The target is Protein GrpE.

Target sequence: MNQKKPDHQVLKKTQPVIEAEKELAQLQSELQMAQEAEKRAKADYQNLVRRTQEERAQLIKLATLIFVQDILQPLDHLRLAAQQLKDPGLDMVISQFWQVLTDHGLQELRPVGQQFDHNSMEVVETEPDAAEDQAVVVKVVNAGYQLNGSVIQHAKVVVGRPKK

Starting binder sequence: SSDFEDILEQIVDRMEEPIEGNGIELSEKSIEYLTFLLEILVYFFFRSYKLFFYDHGGDPDFDEFREFVKEVFDRLKELVERAAKRS

This is the structural model for those sequences.
Amino acid sequence: MNQKKPDHQVLKKTQPVIEAEKELAQLQSELQMAQEAEKRAKADYQNLVRRTQEERAQLIKLATLIFVQDILQPLDHLRLAAQQLKDPGLDMVISQFWQVLTDHGLQELRPVGQQFDHNSMEVVETEPDAAEDQAVVVKVVNAGYQLNGSVIQHAKVVVGRPKK
Amino acid sequence: SSDFEDILEQIVDRMEEPIEGNGIELSEKSIEYLTFLLEILVYFFFRSYKLFFYDHGGDPDFDEFREFVKEVFDRLKELVERAAKRS
């Protein structure tokens, strides 16, 4: 080149070069869109995995609650039978079983002297002259239980007037 | 492991101590009651697990969990049977 300014050829691209530049720009745009779609799909998958793990944890907790709820009555019957048999070995084995449940958060409700609470109690009898808004538990007919703060068996109670 | 599995494992561990370590003797009637307790635990455990894990689309680890539970209850059954033979 004798001069720095070849006329229009330096300033104008040929038609094949313009078309190649358009194809490159389109491929770059398509790559960017594919990369963005991949990022969204990865995020969606991670959210699904997290939700699935949370749901599994909830199912395990619920299954545990139902299992403990189901075995309470048979276990109580066996404790009573063991007491009637007066077999210290059986009493010891059953108490170890019960201790496992208490170590995992089983607690007997203690409602005597408390105000009636429909979340943890069921009224089976009302003493005469008890005002419902001031009724307190005077007697427990059937024990209630909770597991880690969740009531699994309502206490069956008699309500009456507060004692002085 | 889950609270569910921990309860079963601790039941076995705690029942082993008085039966194996102290060599307690159980009456024939007490062995019947313990055997009945084990049958109830097996029944309600699998009922609870089947209801929530199997019927709700299955837990991929269900077969491993089932084998764990079977081993736990086999240990409990063997403990009661050994106590019965000492009587």
């Amino acid at each position: 080149m004798n001069q720095k300014k070849p006329d229009h050829q330096v300033l104008k691209k040929t038609q094949p070069v313009i078309e190649a530049e358009k194809e490159l720009a389109q491929l770059q745009s398509e790559l960017q869109m594919a990369q963005e779609a991949e990022k969204r799909a990865k995020a969606d998958y991670q959210n699904l995995v997290r939700r699935t793990q949370e749901e599994r944890a909830q199912l395990i907790k619920l299954a545990t609650l139902i299992f403990v709820q189901d075995i309470l009555q048979p276990l109580d019957h066996l404790r009573l039978a063991a007491q009637q048999l007066k077999d210290p070995g059986l009493d010891m084995v059953i108490s170890q079983f019960w201790q496992v449940l208490t170590d995992h958060g089983l607690q007997e409700l203690r409602p005597v002297g408390q105000q009636f609470d429909h979340n943890s109690m069921e009224v089976v009898e009302t003493e005469p002259d008890a005002a419902e808004d001031q009724a307190v538990v005077v007697k427990v007919v059937n024990a209630g239980y909770q597991l880690n703060g969740s009531v699994i068996q309502h206490a069956k109670v008699v309500v009456g007037r507060p004692k002085k | 492991s889950s609270d569910f599995e921990d309860i079963l494992e601790q039941i076995v561990d705690r029942m082993e101590e008085p039966i194996e370590g102290n060599g307690i003797e159980l009456s024939e009637k007490s062995i019947e009651y313990l055997t009945f307790l084990l049958e109830i635990l097996v029944y309600f455990f699998f009922r609870s697990y089947k209801l929530f894990f199997y019927d709700h689309g299955g837990d991929p680890d269900f077969d491993e969990f089932r084998e764990f539970v079977k081993e736990v209850f086999d240990r409990l059954k063997e403990l009661v049977e050994r106590a019965a033979k000492r009587s």

All the structures and outcomes here are computed predictions, and none comes from an experiment.

## Step 1: Leu26Val/Leu41Met

We begin with two binder leucines and the edits Leu26Val/Leu41Met. Leu26, in a loop, rests on the target's Gly89 and Leu90, while Leu41, in helix 2, meets its Phe67, Ile71 and Phe97.

Predicted binding is weaker, so the starting design remains the parent sequence, the one we build on. The model cannot place this variant reliably. Valine may fall short, or flexible methionine may fit less snugly, but we cannot separate the two.

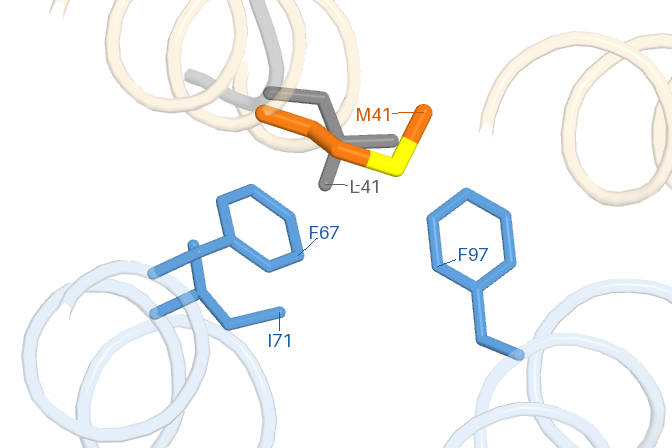
Leu41Met is shown with target Phe67, Ile71 and Phe97, with the old side chain gray, the new one orange and target residues blue. Dashes in these pictures mark polar contacts in a single prediction; the discussion ignores those that don't recur across predictions.

## Step 2: Arg14Tyr/Leu26Met

Arg14Tyr/Leu26Met pairs that loop position with one in helix 1. There, Arg14 lies against target Gln96 and Val100 and forms a salt bridge with Asp103.

Predicted affinity falls, and we keep the parent sequence. No dependable complex emerges. Tyrosine cannot supply the charge for that bridge, which is a plausible cost, though the loop edit may contribute.

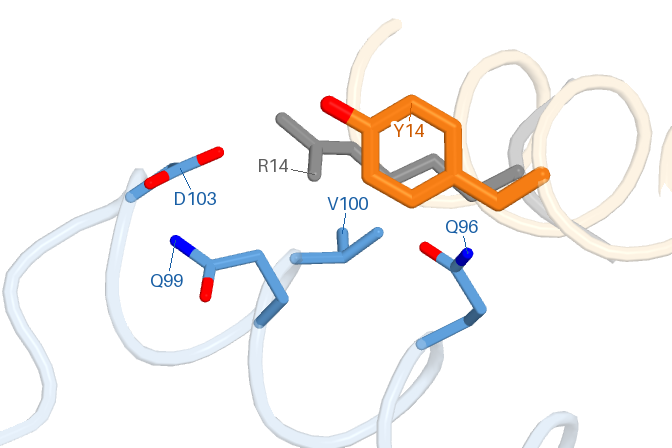
Arg14Tyr appears beside target Gln96, Gln99, Val100 and Asp103.

## Step 3: Leu34Met/Leu37Ile

Now consider Leu34Met/Leu37Ile, both in helix 2. Leu34 touches the target's Val93, and Leu37 its Leu78 and Phe97.

This is a poorer predicted binder, with an uncertain position on the target. Both replacements are still hydrophobic, so shape probably matters at one or both sites. Isoleucine, for example, branches closer to the backbone than leucine does.

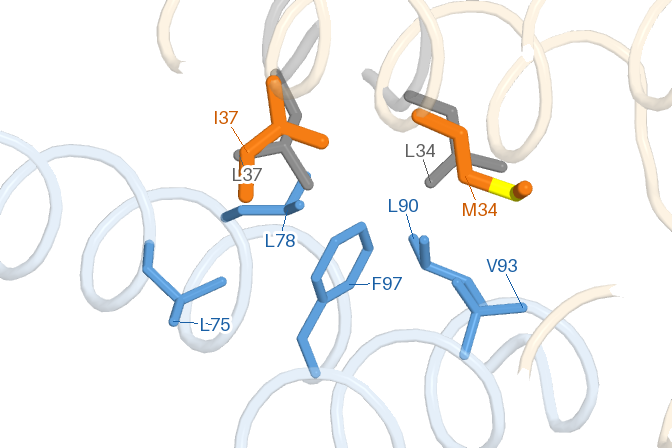
Leu34Met/Leu37Ile is drawn with target Leu75, Leu78, Leu90, Val93 and Phe97.

## Step 4: Leu26Gln/Phe44Tyr

Leu26Gln/Phe44Tyr adds polar groups in two places: the loop leucine over target Gly89 and Leu90, and a helix 2 ring against target Asp70 and Ile71.

By the model, the variant is less likely to bind. We have no trustworthy contacts to inspect, but burying an amide or a hydroxyl without a hydrogen-bond partner could explain the loss.

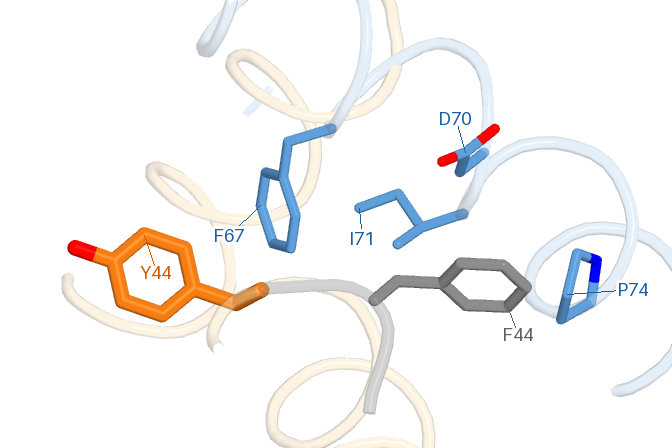
Phe44Tyr is overlaid on the parent sequence's pose, near target Phe67, Asp70, Ile71 and Pro74.

## Step 5: Arg14Asp/Leu37Gln

With Arg14Asp/Leu37Gln, the charge facing target Asp103 reverses, and the leucine against target Leu78 and Phe97 becomes polar.

Predicted binding weakens, and the model settles on no clear arrangement. Either edit could be responsible: aspartate may repel the target's acid, and glutamine is a doubtful match for an oily patch.

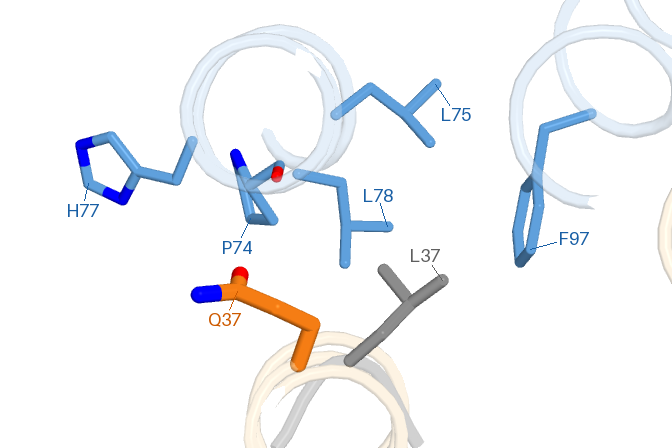
Leu37Gln is shown among target Pro74, Leu75, His77, Leu78 and Phe97.

## Step 6: Leu26Glu

Here we have a single edit, Leu26Glu, at the loop residue that covers target Gly89 and Leu90.

Predicted affinity drops, and this time we can assign the effect to one position. The bound geometry is unresolved, but glutamate probably gives up hydrophobic contact while bringing negative charge near target Asp87. A preference for leucine's shape and character would also fit the earlier valine, methionine and glutamine variants.

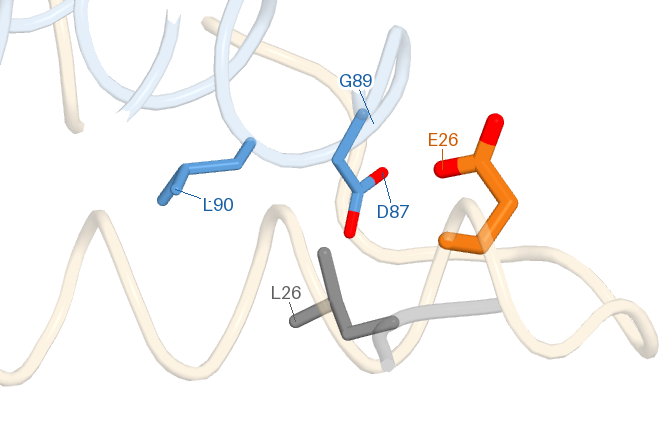
Leu26Glu is superimposed on the parent sequence's pose, beside target Asp87, Gly89 and Leu90.

## Step 7: Ser30Ile/Asp59Ser

Next comes Ser30Ile/Asp59Ser. Ser30, in helix 2, hydrogen-bonds to the target's Asp87 and touches its Leu90. Asp59, in a binder loop, makes a salt bridge with target Arg56.

The model finds this variant far less likely to bind and offers no convincing placement. Isoleucine has no hydroxyl and serine has no charge, so losing either polar interaction, or both, may account for the large drop.

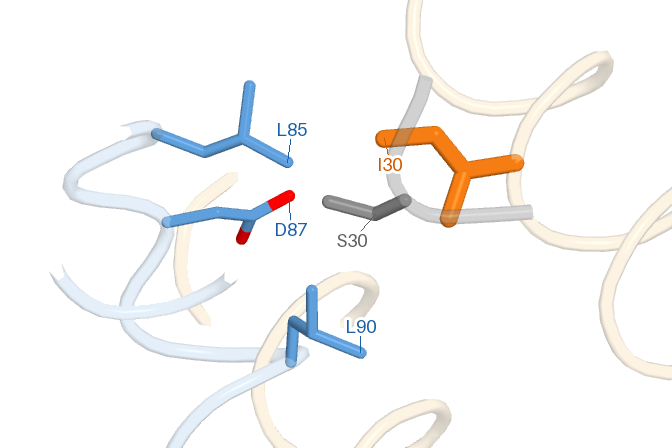
Ser30Ile is laid onto the parent sequence's pose, with target Leu85, Asp87 and Leu90.

## Step 8: Arg14Lys/Phe53Arg

Arg14Lys/Phe53Arg puts a different positive residue opposite target Asp103. It also replaces Phe53, a helix 2 residue with no consistent target contact.

The result is a poorer predicted binder, so the parent sequence is still our starting design. Without a reliable complex, the cause stays open. Lysine may not reproduce arginine's reach and hydrogen bonding, or the new arginine may disturb its surroundings.

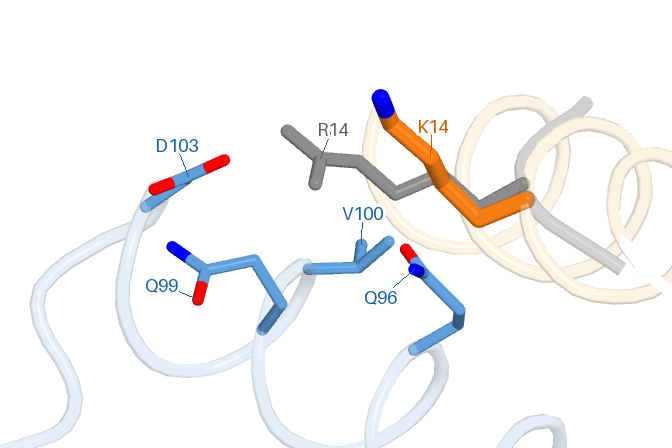
Arg14Lys is pictured with target Gln96, Gln99, Val100 and Asp103.

## Step 9: Phe52Val

Phe52Val shrinks a side chain near the end of helix 2, where the ring leans on target Leu59 and Ala63.

Predicted binding is far stronger, and this becomes the parent sequence. Valine keeps both contacts and adds target Leu62, while the binder's Ser48 now reaches target Ile66. So a smaller residue touches more of the target. The likely reason is that the ring holds the helices apart, and valine lets them settle together.

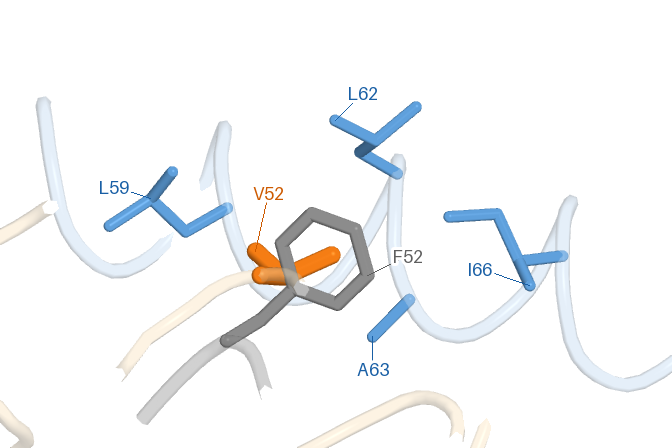
Phe52Val is shown against target Leu59, Leu62, Ala63 and Ile66.

## Step 10: Glu25Asn/Phe45Lys

On that background we try Glu25Asn/Phe45Lys. Glu25, in a loop, just grazes target Asp87, and Phe45, in helix 2, sits against target Phe67.

Predicted affinity falls sharply, and neither edit is kept. The model no longer finds a definite binding mode. Putting a charge where two aromatic rings meet seems the likelier cause, although the pair does not isolate it.

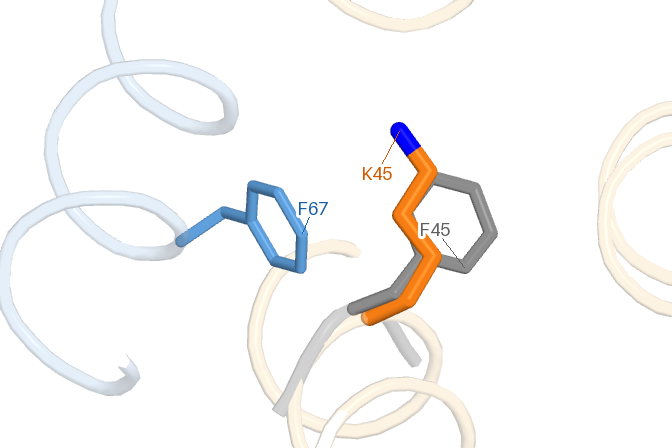
Phe45Lys appears next to target Phe67.

## Step 11: Met15Leu/Pro18Met

Met15Leu/Pro18Met takes us back to helix 1. In the parent sequence, Met15 contacts target Val93 and Phe97, and Pro18 contacts target Met92.

Predicted affinity rises, and both edits carry forward. Leu15 retains only target Val93, but Met18 spreads across target Met92, Val93 and Gln96. Elsewhere, binder Phe4 gains a backbone hydrogen bond with target Thr64, and binder Leu34 trades target Leu90 for Phe97. Replacing proline plausibly steadies the helix and extends its reach, though leucine may share the credit.

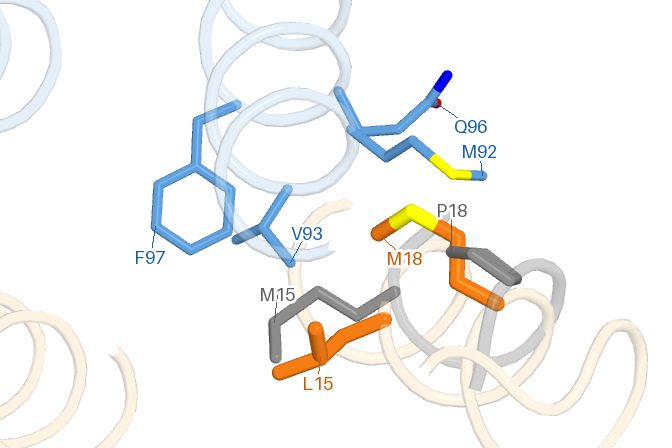
Met15Leu/Pro18Met is drawn with target Met92, Val93, Gln96 and Phe97.

## Step 12: Ile24Val

Ile24Val trims one carbon from a loop residue that touches target Met92.

Predicted binding is essentially unchanged, and the parent sequence keeps isoleucine. Valine meets target Gly89 as well as Met92, and binder Leu15 picks up target Phe97, but binder Phe4 loses its backbone hydrogen bond. These shifts may cancel, or the loop may simply accept either side chain.

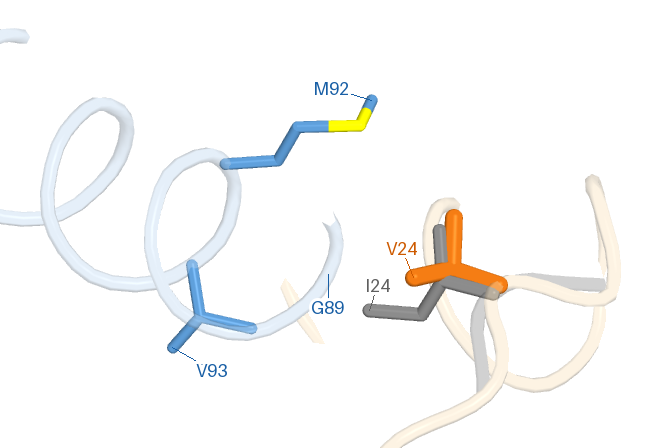
Ile24Val is shown near target Gly89, Met92 and Val93.

## Step 13: Asp6Asn

Asp6Asn removes a negative charge from helix 1, at a residue that brushes target His104.

By the model, binding is less likely, and we set the edit aside. Asparagine makes the same glancing contact, while the backbone hydrogen bond between binder Phe4 and target Thr64 disappears. The charge may matter, but the local contacts do not explain the result.

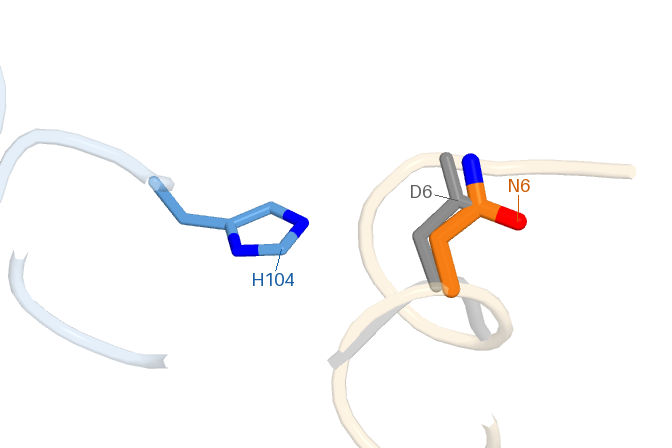
Asp6Asn is pictured beside target His104.

## Step 14: Val52Tyr

Val52Tyr revisits helix 2, where valine nestles among target Leu59, Leu62 and Ala63.

This is a much poorer predicted binder, so valine stays. Tyrosine holds the target's two leucines but exchanges Ala63 for Ile66. Binder Ile7 gains target Val100, yet the binder's Phe4 loses its hydrogen bond, and its Leu34 and Phe53 lose target Phe97 and Arg56, respectively. Both aromatic residues fare far worse than valine here, suggesting that bulk shifts the whole interface.

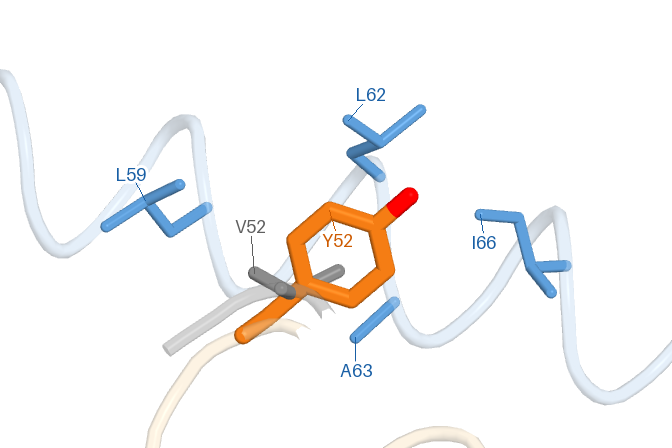
Val52Tyr is shown against target Leu59, Leu62, Ala63 and Ile66.

## Step 15: Glu25Gln/Asp61Glu

Glu25Gln/Asp61Glu changes two loop residues. Glu25 skims target Asp87 and Gly89, and Asp61 has no lasting target contact in the parent sequence.

Predicted binding is weaker, and the pair is dropped. Gln25 skims the same residues, and Glu61 actually forms a salt bridge with target Arg56. However, binder Phe4 loses target Ala63 and the hydrogen bond to Thr64, and binder Leu34 loses target Phe97. A new bridge at the edge may not repay those losses.

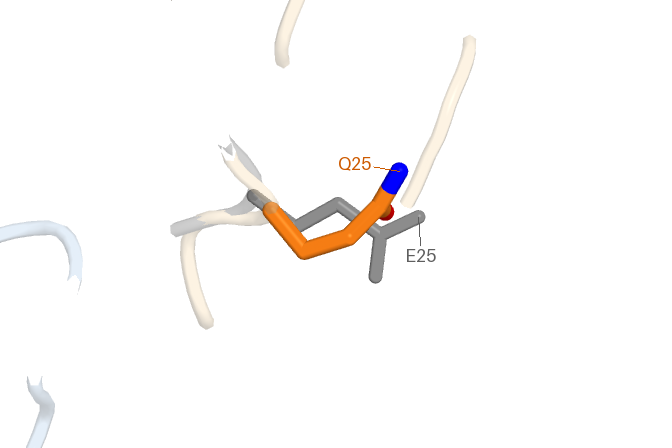
Glu25Gln is shown with no target residue close enough to draw.

## Step 16: Phe44Asn/Phe53Tyr

Phe44Asn/Phe53Tyr alters two rings in helix 2. At this point Phe44 contacts the target's Phe67 and Asp70, and Phe53 its Arg56, Leu59 and Ile60.

We get a better predicted binder and a new parent sequence. Asn44 lies against target Phe67 and Ile71, Tyr53 keeps only target Arg56, and binder Leu15 gains target Phe97. A smaller polar residue may sit more comfortably near target Asp70, or tyrosine may suit the arginine. The contacts do not decide between them.

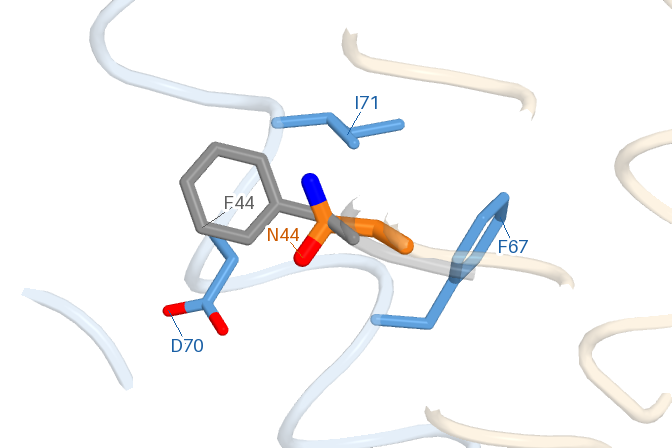
Phe44Asn appears with target Phe67, Asp70 and Ile71.

## Step 17: Leu15Tyr/Tyr33Asp

Leu15Tyr/Tyr33Asp involves both contacting helices. Leu15 touches target Val93 and Phe97, while Tyr33 covers target Leu78, Ala81 and Leu85.

Predicted affinity falls steeply, leaving the parent sequence in place. The model cannot position the variant with confidence. Tyrosine may crowd a site that accommodates leucine or methionine, and aspartate would offer a short, charged group to a broad hydrophobic patch.

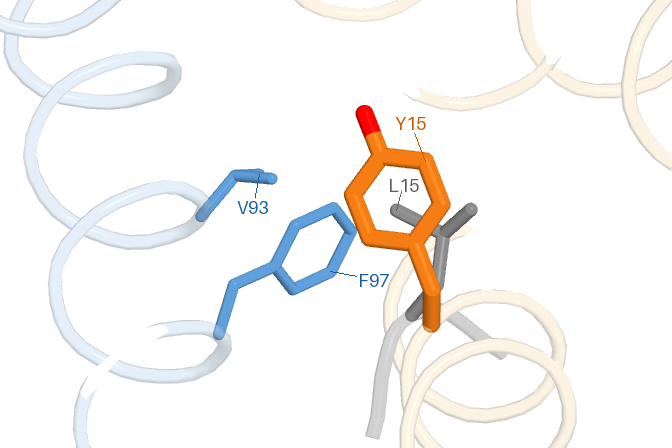
Leu15Tyr is overlaid on the parent sequence's pose, beside target Val93 and Phe97.

## Step 18: Glu25Pro/Lys29Glu

Glu25Pro/Lys29Glu changes the loop residue lightly touching target Asp87 and Gly89, and reverses a helix 2 charge next to target Leu85.

The variant is less likely to bind, by the model, and is not kept. Both new residues preserve those contacts. Binder Arg14 gains packing and a hydrogen bond with target Gln99, and binder Leu51 reaches target Leu62, but binder Leu34 loses target Val93 and Phe97. Perhaps that central packing matters more than the additions.

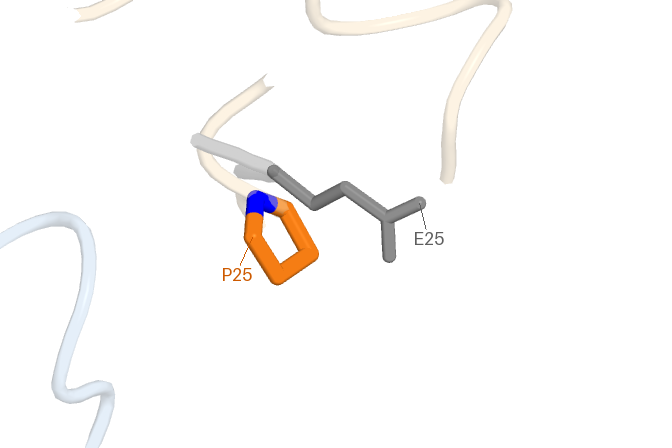
Glu25Pro is shown without target residues, as none lies near enough.

## What GrpE asks of a binder

The best design is the one from step 16. It carries Met15Leu/Pro18Met/Phe44Asn/Phe52Val/Phe53Tyr, and its predicted binding is far stronger than the starting design's.

Final binder sequence: SSDFEDILEQIVDRLEEMIEGNGIELSEKSIEYLTFLLEILVYNFFRSYKLVYYDHGGDPDFDEFREFVKEVFDRLKELVERAAKRS

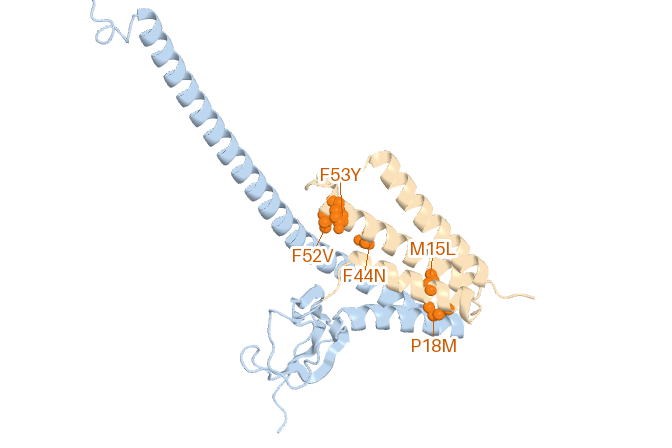
The whole final complex has the target in pale blue and the binder in pale orange, with side chains that differ from the start as orange spheres.

So what should we take away? The predictions favor two binder helices covering the target's hydrophobic surface. The binder's Ile11, Leu15, Met18, Leu34 and Leu37 gather around target Val93 and Phe97. Its Phe4, Ile7 and Leu41 meet target Phe67, and its Tyr33 spans target Leu78, Ala81 and Leu85.

The clearest preference is for a compact hydrophobic residue at binder position 52, where valine far outperforms either aromatic ring tried. Single edits also favor leucine over glutamate at 26 and aspartate over asparagine at 6, while 24 accepts isoleucine or valine. Leu15 with Met18, and Asn44 with Tyr53, are supported only as pairs.

Around that core, the favored design keeps polar partners: binder Arg14 with target Asp103, binder Arg47 with target Asp70, and binder Ser27 and Ser30 with target Asp87. Mostly through paired edits, the predictions discourage replacing Arg14 or Ser30 and putting charged or polar residues at binder positions 37 and 45, or aspartate at 33. They also suggest avoiding new contacts at the edge when these come at the cost of packing in the middle.